Researcher: How does an antibody grip a patch of strands and loops where lysines and acidic side chains mingle with exposed backbone and a few greasy residues? Polar groups give up water when they are covered, so they need suitable partners. The target is replication protein A3 from Brachionus, and the binder is an antibody Fv.

The target sequence is: MSESSAYIRVTGKMLDNYRGQNVCLIGKLNKLAGDQMSFEMTTPDEQQILVKLRAPTREMLSDIVEVYGSVDEKGNIVCMNYTTFEPSMYQNLDMDLYNETIRMAHQLPKHYIKA

The starting Fv is: VH: QVQLQQSGPGLVKPSGTLSLTCAVSGASRIYLLHWSWVRQSPGRGLEWIGGIELEDKKYYSPSLKSRVTMSVDQPKNQFSLHLTSVTAADTAVYYCARQLVRRVYWGQGTLVTVSS VL: DIQLTQSPSSLSVSVGDRVTITCRASQANRYYLAWYQQKPGKAPKLLLYAASKRASGVPSRFSGSGSGTDFTLTISSLQPEDFATYYCQHNGSFWFFGGGTKVEIK

The two are predicted to dock like this:
């Protein structure tokens, strides 16, 4: 018995199309709010995204964050989970390829396996 | 990139109101981002005046709180500072700023002199 | 309210000296603790964030340490361009600045 939530990997520009849905996206941390209940990050496609937390974080967030959550009515992310990565991951990431790969994946039927 | 451009008068009469505006380019949701006003005079060093955080939350320096208001004009992507009942002690260079974890963006600074 | 007390208020030093500046906070979260360098007529420049991490382009001779309420900025070998005033800052919802430390030529 699994309670996994399906999270759709998206770019920052796609978020308006996924309101109310569970998404996964990556970004570079810009700022943790003073009450530690939210943070802002910049996505590989240069969107500034607000991420709302369910509880204050006492952990220092590293520079790179991957967020799993739902898109609210304002286009912000209500976070269920996040993970952090070393900044070198962002140095090595081809941003254009990353964004294009995600866009291409959204154009493919998920249930098709063709021979 | 984020750029901050300040405007407003550099001379204000005693008991008047100091008003400055900071125009922002390179960011699309000004009131969702942390934006602050800082001033500096020779006798006081750097002094934070107040800031705007998420969802238009405003925080004011306790020492200036009774005289300070800030506002956001989202259509113009601008935020403003108003300081009332000014005296010569309010003469300073005023900066708007955006503080991120790894970067701070500063406006160009505005010398405001309080004088008759 | 957070009070930041920097010491010393000024230093008279020579090129090559090791410089240590302290910032004592009444309370602090090290994530919000930053250090700035300021030269006359210029806006402050971010040196360190999260108490110890260097901002982009900041030379490795600048280092920071501390946790809890006591923080230090160290310049391991002072260079001619490092004569300036240094400020600590706590940048949570409210911002607080230390009083500054002027580093001058001996």
């Amino acid at each position: 018995m699994s309670e996994s939530s399906a999270y759709i990997r998206v770019t920052g520009k796609m978020l308006d199309n996924y309101r109310g849905q569970n998404v996964c996206l990556i970004g570079k941390l810009n700022k943790l709010a003073g009450d530690q209940m939210s943070f802002e990050m910049t996505t590989p496609d240069e969107q500034q995204i607000l991420v709302k937390l369910r509880a204050p974080t006492r952990e220092m967030l590293s520079d790179i964050v991957e967020v799993y959550g739902s898109v609210d009515e304002k286009g912000n992310i209500v976070c269920m989970n996040y993970t952090t990565f070393e900044p070198s991951m962002y140095q090595n990431l081809d941003m254009d390829l990353y964004n294009e790969t995600i866009r291409m994946a959204h154009q493919l039927p998920k249930h098709y396996i063709k021979a | 990139q984020v750029q901050l451009q300040q405007s407003g008068p550099g001379l204000v009469k005693p008991s008047g109101t100091l008003s400055l505006t900071c125009a922002v380019s390179g960011a699309s949701r000004i009131y969702l981002l942390h934006w602050s006003w800082v001033r500096q005079s020779p006798g006081r060093g750097l002094e934070w005046i107040g800031g705007i955080e998420l969802e238009d939350k405003k925080y004011y320096s306790p020492s200036l709180k009774s005289r300070v208001t800030m506002s956001v004009d989202q259509p113009k992507n601008q935020f403003s500072l108003h300081l009332t009942s000014v005296t010569a002690a309010d003469t300073a260079v005023y900066y708007c700023a955006r503080q991120l974890v790894r970067r701070v963006y500063w406006g160009q600074g505005t010398l405001v002199t309080v004088s008759s | 309210d957070i009070q930041l007390t920097q010491s010393p208020s000024s230093l008279s030093v020579s090129v090559g000296d090791r410089v240590t500046i302290t910032c004592r906070a009444s309370q602090a979260n090290r994530y919000y603790l930053a250090w700035y360098q300021q030269k006359p007529g210029k806006a402050p420049k971010l040196l360190l964030y999260a108490a110890s991490k260097r901002a982009s382009g900041v030379p490795s001779r600048f280092s920071g340490s501390g946790s809890g309420t006591d923080f230090t900025l160290t310049i391991s070998s002072l260079q001619p361009e490092d004569f300036a005033t240094y400020y600590c800052q706590h940048n949570g919802s409210f911002w607080f600045f230390g009083g500054g430390t002027k580093v001058e030529i001996k």

Modeller: Every structure and change in binding discussed here is computed, with none measured. HC and LC mark the binder's heavy and light chains, each numbered sequentially rather than by an antibody scheme. Each design is compared with the parent sequence, meaning the best one so far.

Researcher: Is HC Arg98 to Ala affinity-enhancing, affinity-reducing or neutral?

Modeller: Strongly affinity-reducing in the prediction, so the parent sequence stays. HC Arg98, in CDR-H3, forms a salt bridge with target Glu40, and alanine has neither the charge nor the reach to replace it. That is the likely cause, though the variant cannot be placed reliably on the target.

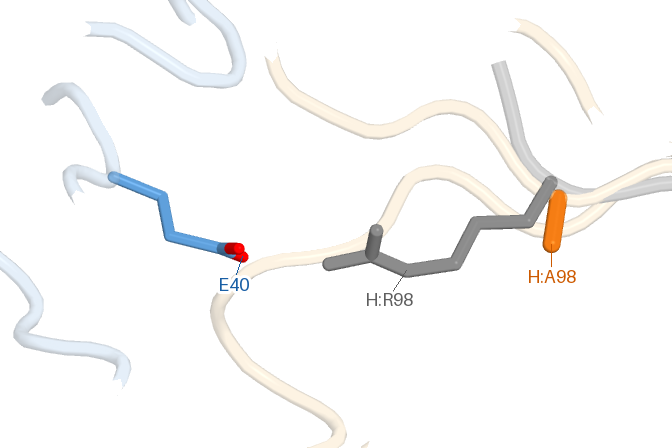
HC Arg98 to Ala is overlaid on the parent's pose beside target Glu40, with the old side chain gray, the new one orange and the target blue. In every panel, a dashed line is a polar contact in that particular model; the discussion ignores those that don't recur across predictions.

Researcher: Can LC Trp95 to Tyr out-bind the parent sequence?

Modeller: Yes, it is predicted to, and the swap is carried forward. Tryptophan at this CDR-L3 position has no lasting contact, whereas tyrosine lies against target Lys31 and hydrogen-bonds to it. A ring tipped with a hydroxyl plausibly suits both lysine's carbon chain and its amine. Elsewhere, HC Val101 and LC Asn91 let go of that lysine, while HC Leu54 meets target Phe39 and HC Glu55 meets target Leu50.

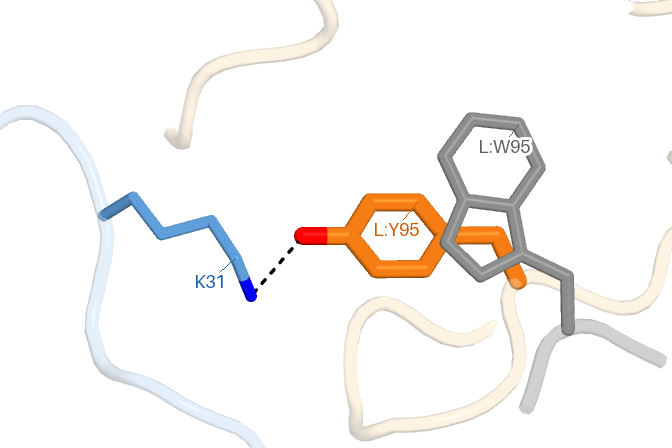
LC Trp95 to Tyr is shown with target Lys31.

Researcher: Is it true that HC Arg98 to Tyr with HC Arg102 to Gln would leave binding unaffected?

Modeller: No, predicted binding drops, and neither is kept. HC Tyr98 offers target Glu40 a hydrogen bond in place of the salt bridge. Also in CDR-H3, HC Gln102 hydrogen-bonds to target Asp63, where arginine bonds to the backbone of target Leu29 and lies against the like-charged target Lys28. Losing the charge at HC position 98 fits the alanine result, but the swaps are not separated.

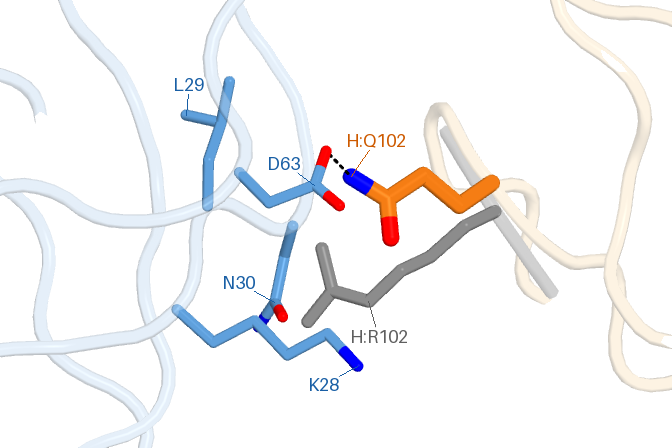
HC Arg102 to Gln is shown with target Lys28, Leu29, Asn30 and Asp63.

Researcher: I need a binder at least as good as the parent sequence. Does LC Gly92 to Glu clear that bar?

Modeller: Yes, it roughly matches it in predicted binding, though a tie leaves the parent in place. Both residues only graze target Lys31 and Gly34 from CDR-L3, and the new carboxylate finds no salt bridge. The HC contacts with target Phe39 and Leu50 gained earlier lapse without evident cost.

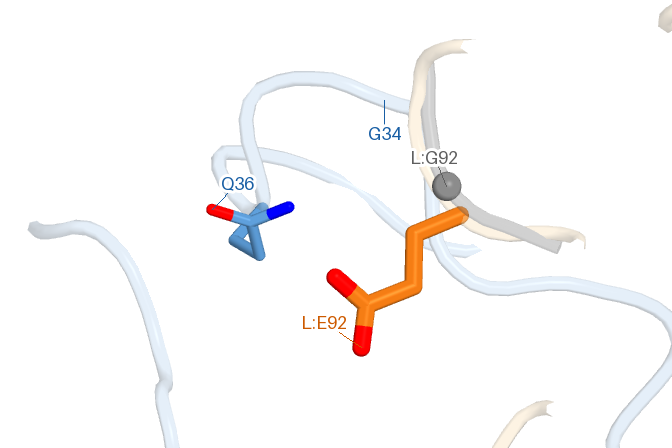
LC Gly92 to Glu is shown with target Gly34 and Gln36.

Researcher: How would you classify HC Glu53 to Thr?

Modeller: As affinity-reducing in the model, so glutamate stays. From CDR-H2 it forms a salt bridge with target Lys31, rests against target Ala33 and hydrogen-bonds to the backbone of target Gly34. Threonine holds none of these, probably because it is shorter and uncharged.

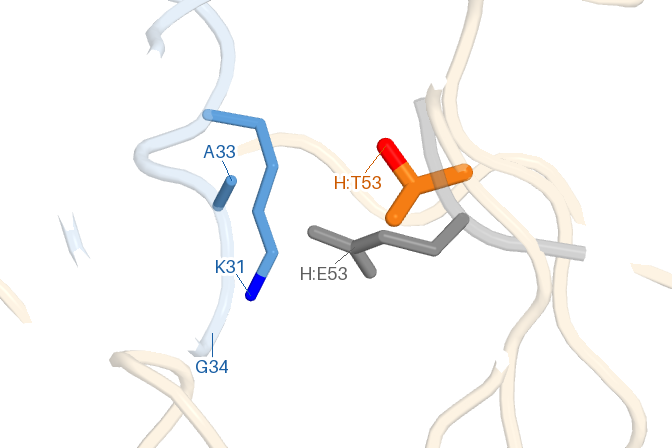
HC Glu53 to Thr is shown with target Lys31, Ala33 and Gly34.

Researcher: Can HC Leu33 to Arg bind more tightly than the parent sequence?

Modeller: No, it is predicted to fall short and is dropped. This CDR-H1 leucine sits against target Glu40. Arginine might seem a natural partner for that acid, but it instead leans on target Gln48 and hydrogen-bonds there, apparently a poor trade.

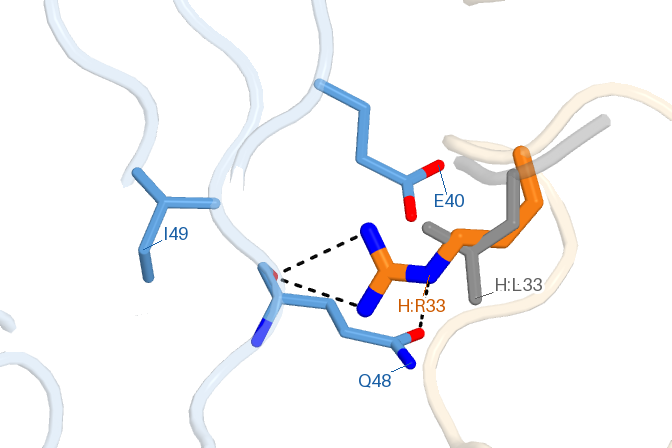
HC Leu33 to Arg is shown with target Glu40, Gln48 and Ile49.

Researcher: Would HC Arg103 to Gly together with LC Gly92 to Leu leave binding unaffected?

Modeller: Yes, essentially unaffected as computed, so the parent stands. HC position 103, in CDR-H3, has no persistent contact either way. LC Leu92 nestles against target Leu32, Gly34 and Gln36, and HC Tyr59 gains contacts too, while HC Leu54 and Glu55 lose some. Touching more of this loop brings no net gain here.

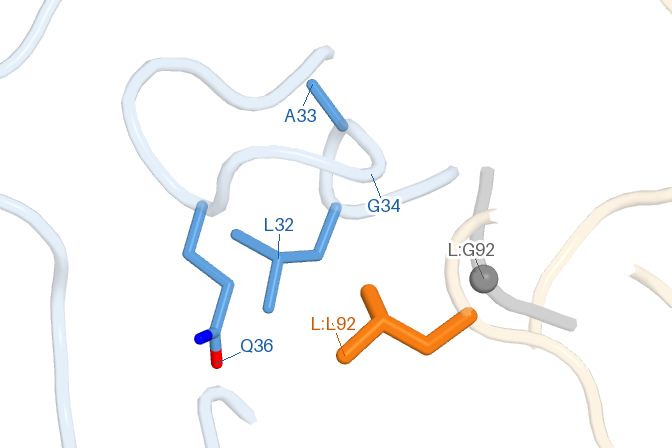
LC Gly92 to Leu is shown with target Leu32, Ala33, Gly34 and Gln36.

Researcher: Is LC Arg30 to Lys at least as good as the parent sequence?

Modeller: Yes, its modelled binding is about level, and the parent is retained. Neither side chain engages the target steadily from this CDR-L1 position, and the positive charge is conserved.

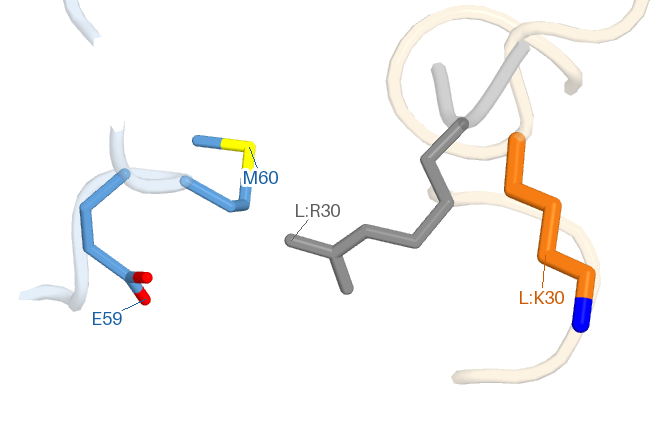
LC Arg30 to Lys is shown with target Glu59 and Met60.

Researcher: Does HC His34 to Trp enhance affinity, reduce it or leave it alone?

Modeller: It reduces predicted affinity, so histidine stays in CDR-H1. Both rings lie against target Lys31, but with tryptophan, HC Arg29 loses its hydrogen bond to the backbone of target Lys74, and HC Leu54 and Glu55 lose packing. The larger ring may nudge the surrounding loops out of place.

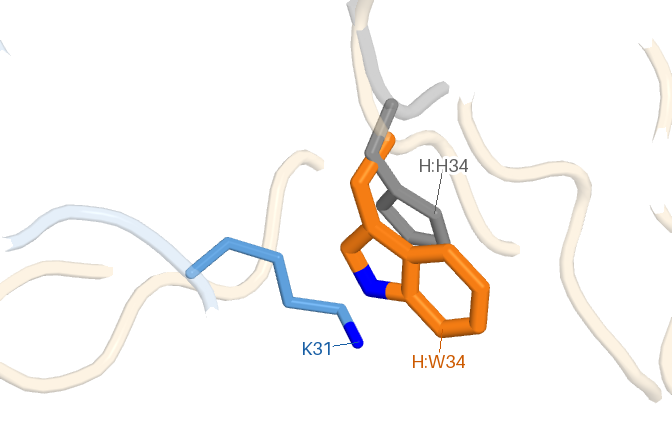
HC His34 to Trp is shown with target Lys31.

Researcher: Can HC Leu32 to Val plus HC Val101 to Thr out-bind the parent sequence?

Modeller: Yes, the prediction says it can, and both swaps are carried forward. In CDR-H1, leucine only brushes target Leu50 and Asn76, while valine settles against target Glu40 and Leu50. In CDR-H3, threonine keeps the backbone-to-backbone hydrogen bond with target Asn30 and adds a side-chain bond to that same backbone. HC Ser28 also gains a bond to target Gln48, although HC Arg29 and His34 lose contacts. This design alone cannot divide the credit.

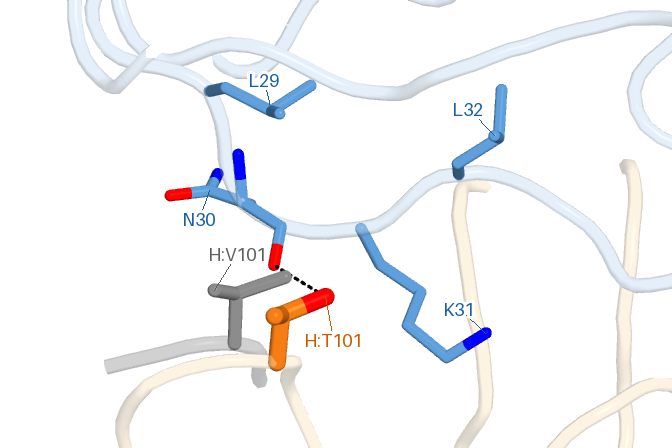
HC Val101 to Thr is shown with target Leu29, Asn30, Lys31 and Leu32.

Researcher: Is it true that HC Trp35 to Leu would make no difference to binding?

Modeller: No, binding is expected to rise, and this becomes the parent sequence. Neither residue has a stable target contact, so the effect appears indirect. Nearby, HC Arg29 regains the backbone of target Lys74, HC His34 returns to target Lys31 and HC Val32 reaches target Gln48, while HC Leu33 leaves target Glu40. The smaller side chain may let CDR-H1 seat itself better.

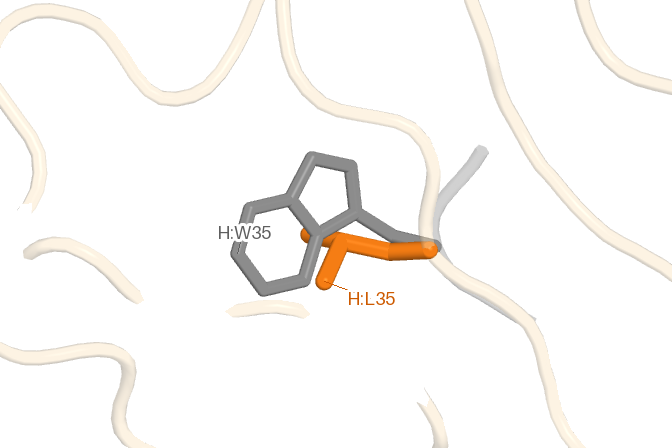
HC Trp35 to Leu is shown, with no target residue near enough to draw.

Researcher: Does changing HC Thr101 to Val at least equal the parent sequence?

Modeller: No, it falls short in predicted binding, so threonine stays. Valine keeps the backbone pairing with target Asn30 and touches target Lys31, but cannot make the side-chain hydrogen bond. Since the two are similar in size, this isolated reversal suggests that the hydroxyl itself is useful.

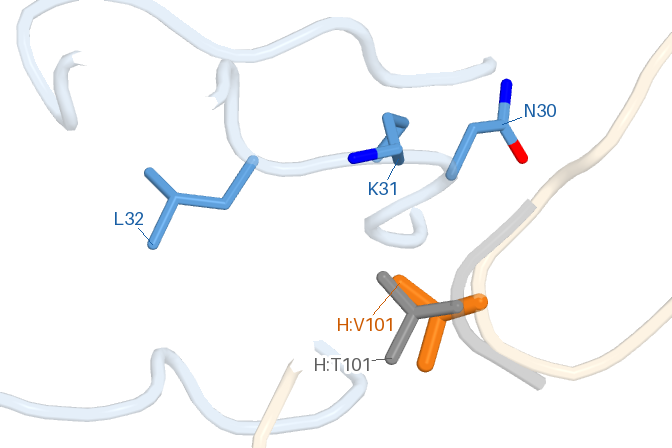
HC Thr101 to Val is shown with target Asn30, Lys31 and Leu32.

Researcher: How does HC Leu54 to Phe with LC Gly92 to Tyr classify?

Modeller: As affinity-reducing by prediction, and both are discarded. The CDR-H2 leucine touches target Leu50, while phenylalanine also spreads over target Lys31, Ala33, Ser38, Phe39 and Glu40. LC Tyr92 exchanges glycine's backbone bond to target Lys31 for contacts with target Gly34. Meanwhile, HC His34 loses its hold on target Lys31 and the hydrogen bonds it makes to target Glu40 in the parent. The added bulk may displace it, but either swap could be responsible.

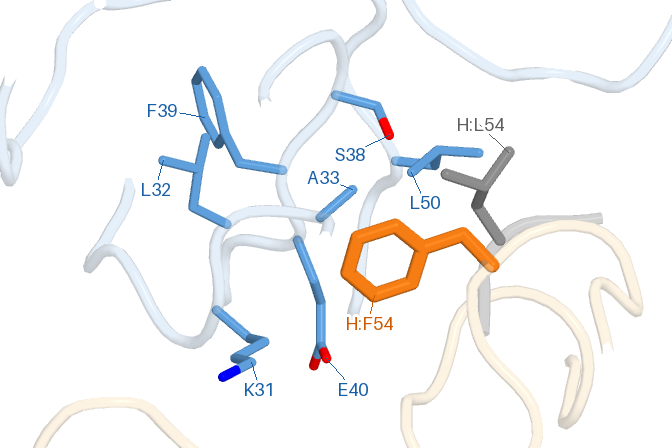
HC Leu54 to Phe is shown with target residues including Lys31, Phe39, Glu40 and Leu50.

Researcher: Can HC Arg102 to Asn out-bind the parent sequence?

Modeller: No, it ties in the model, and arginine remains. Arginine makes a salt bridge with target Asp63 and a hydrogen bond to the backbone of target Leu61. Asparagine simply hydrogen-bonds to target Asp63, which suggests that a neutral polar partner is enough here.

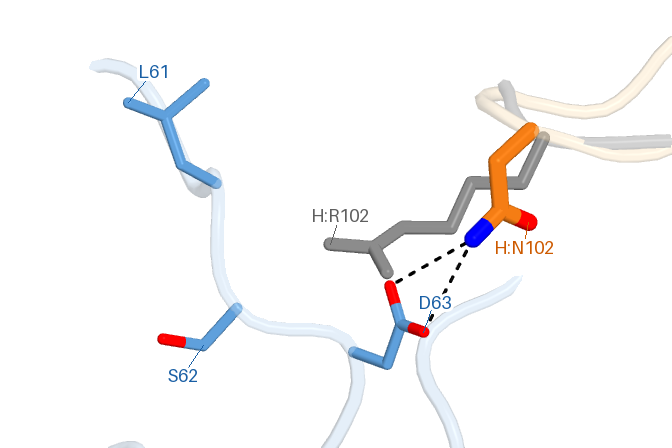
HC Arg102 to Asn is shown with target Leu61, Ser62 and Asp63.

Researcher: Would binding be unaffected by LC Asn91 to Arg?

Modeller: No, computed binding drops, so the swap is rejected. The asparagine's backbone hydrogen-bonds to target Lys31 from CDR-L3, whereas arginine scarcely reaches it. LC Gly92 loses its bond to that lysine too, and HC His34 loses its bonds to target Glu40. A long cation near the lysine probably unsettles this network.

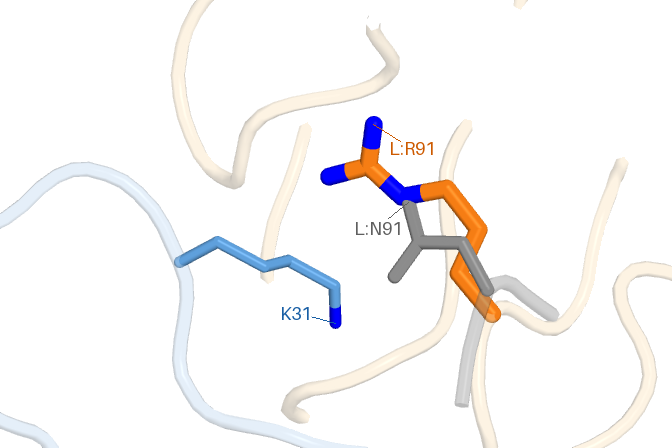
LC Asn91 to Arg is shown with target Lys31.

Researcher: With the parent sequence as the bar, does HC Arg29 to His plus HC Arg102 to Thr clear it?

Modeller: No, predicted binding falls short, and neither is kept. HC Arg29 hydrogen-bonds to target Asn76 and the backbone of target Lys74, while HC Arg102 pairs with target Asp63. Neither shorter replacement keeps a dependable contact. The tolerated asparagine at HC position 102 still reaches that aspartate, so threonine cannot be assumed harmless, and either loss may matter.

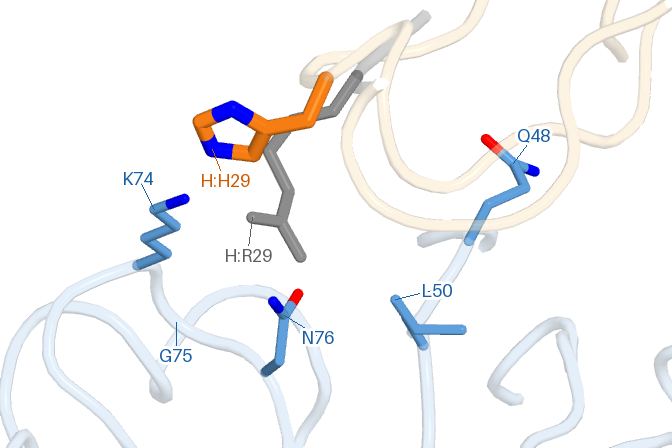
HC Arg29 to His is shown with target Gln48, Leu50, Lys74, Gly75 and Asn76.

Researcher: Is LC Gly92 to Asp enhancing, reducing or neutral?

Modeller: Neutral for predicted affinity, so glycine stays. Both residues hydrogen-bond to target Lys31 through their backbone, and the added acid forms no salt bridge, which probably explains the tie.

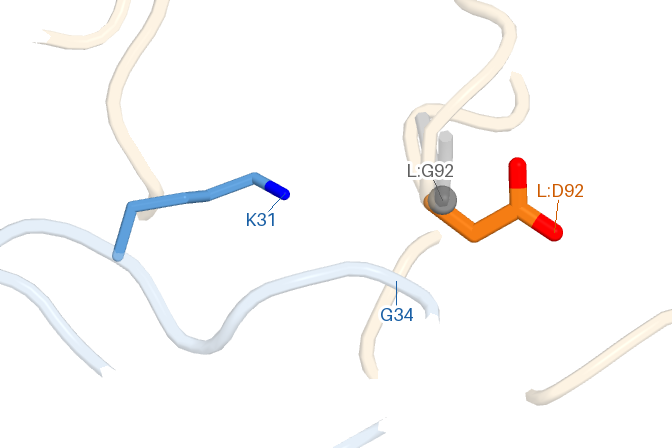
LC Gly92 to Asp is shown with target Lys31 and Gly34.

Researcher: Which design comes out best overall?

Modeller: The one combining LC Trp95 to Tyr, HC Leu32 to Val, HC Val101 to Thr and HC Trp35 to Leu. It is predicted to bind far better than the start, with a confidently modelled interface.

Its sequence is: VH: QVQLQQSGPGLVKPSGTLSLTCAVSGASRIYVLHLSWVRQSPGRGLEWIGGIELEDKKYYSPSLKSRVTMSVDQPKNQFSLHLTSVTAADTAVYYCARQLTRRVYWGQGTLVTVSS VL: DIQLTQSPSSLSVSVGDRVTITCRASQANRYYLAWYQQKPGKAPKLLLYAASKRASGVPSRFSGSGSGTDFTLTISSLQPEDFATYYCQHNGSFYFFGGGTKVEIK

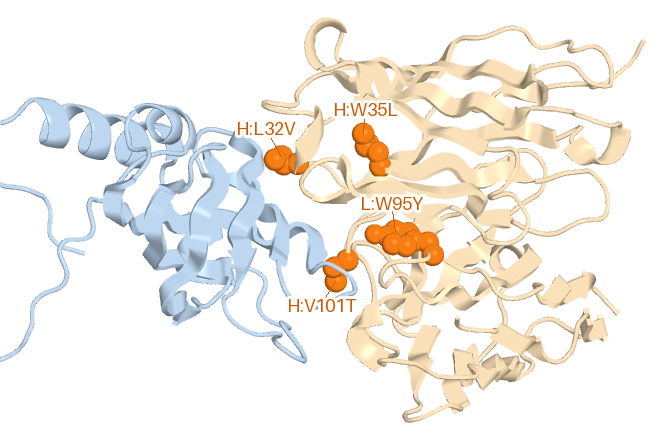
The final complex shows the target in pale blue and the binder in pale orange, with side chains that differ from the start as orange spheres.

Researcher: So what does this target want from a binder?

Modeller: The predictions favor well-placed polar partners around target Asn30, Lys31 and Glu40. That means a positive arginine at HC position 98 for the glutamate, a tyrosine at LC position 95 for the lysine, and a threonine hydroxyl at HC position 101 for the asparagine's backbone. They also favor keeping HC His34, HC Leu33, LC Asn91 and HC Glu53, though that glutamate shows no steady contact in the final model.

Leucine is favored over tryptophan at HC position 35, apparently for the loop's sake. HC Val32 and Leu54 cover target Leu50, and HC Arg29 reaches target Lys74 and Asn76, but none is tested alone. HC position 102 can meet target Asp63 with arginine or asparagine, and LC position 92 tolerates acids without gain.

The predictions argue against removing the charge at HC position 98, shortening HC Glu53 to threonine, placing arginine at HC position 33 or LC position 91, and adding bulk at or around HC His34. Extra contact is not expected to help if it costs the hydrogen bonds around target Lys31 and Glu40.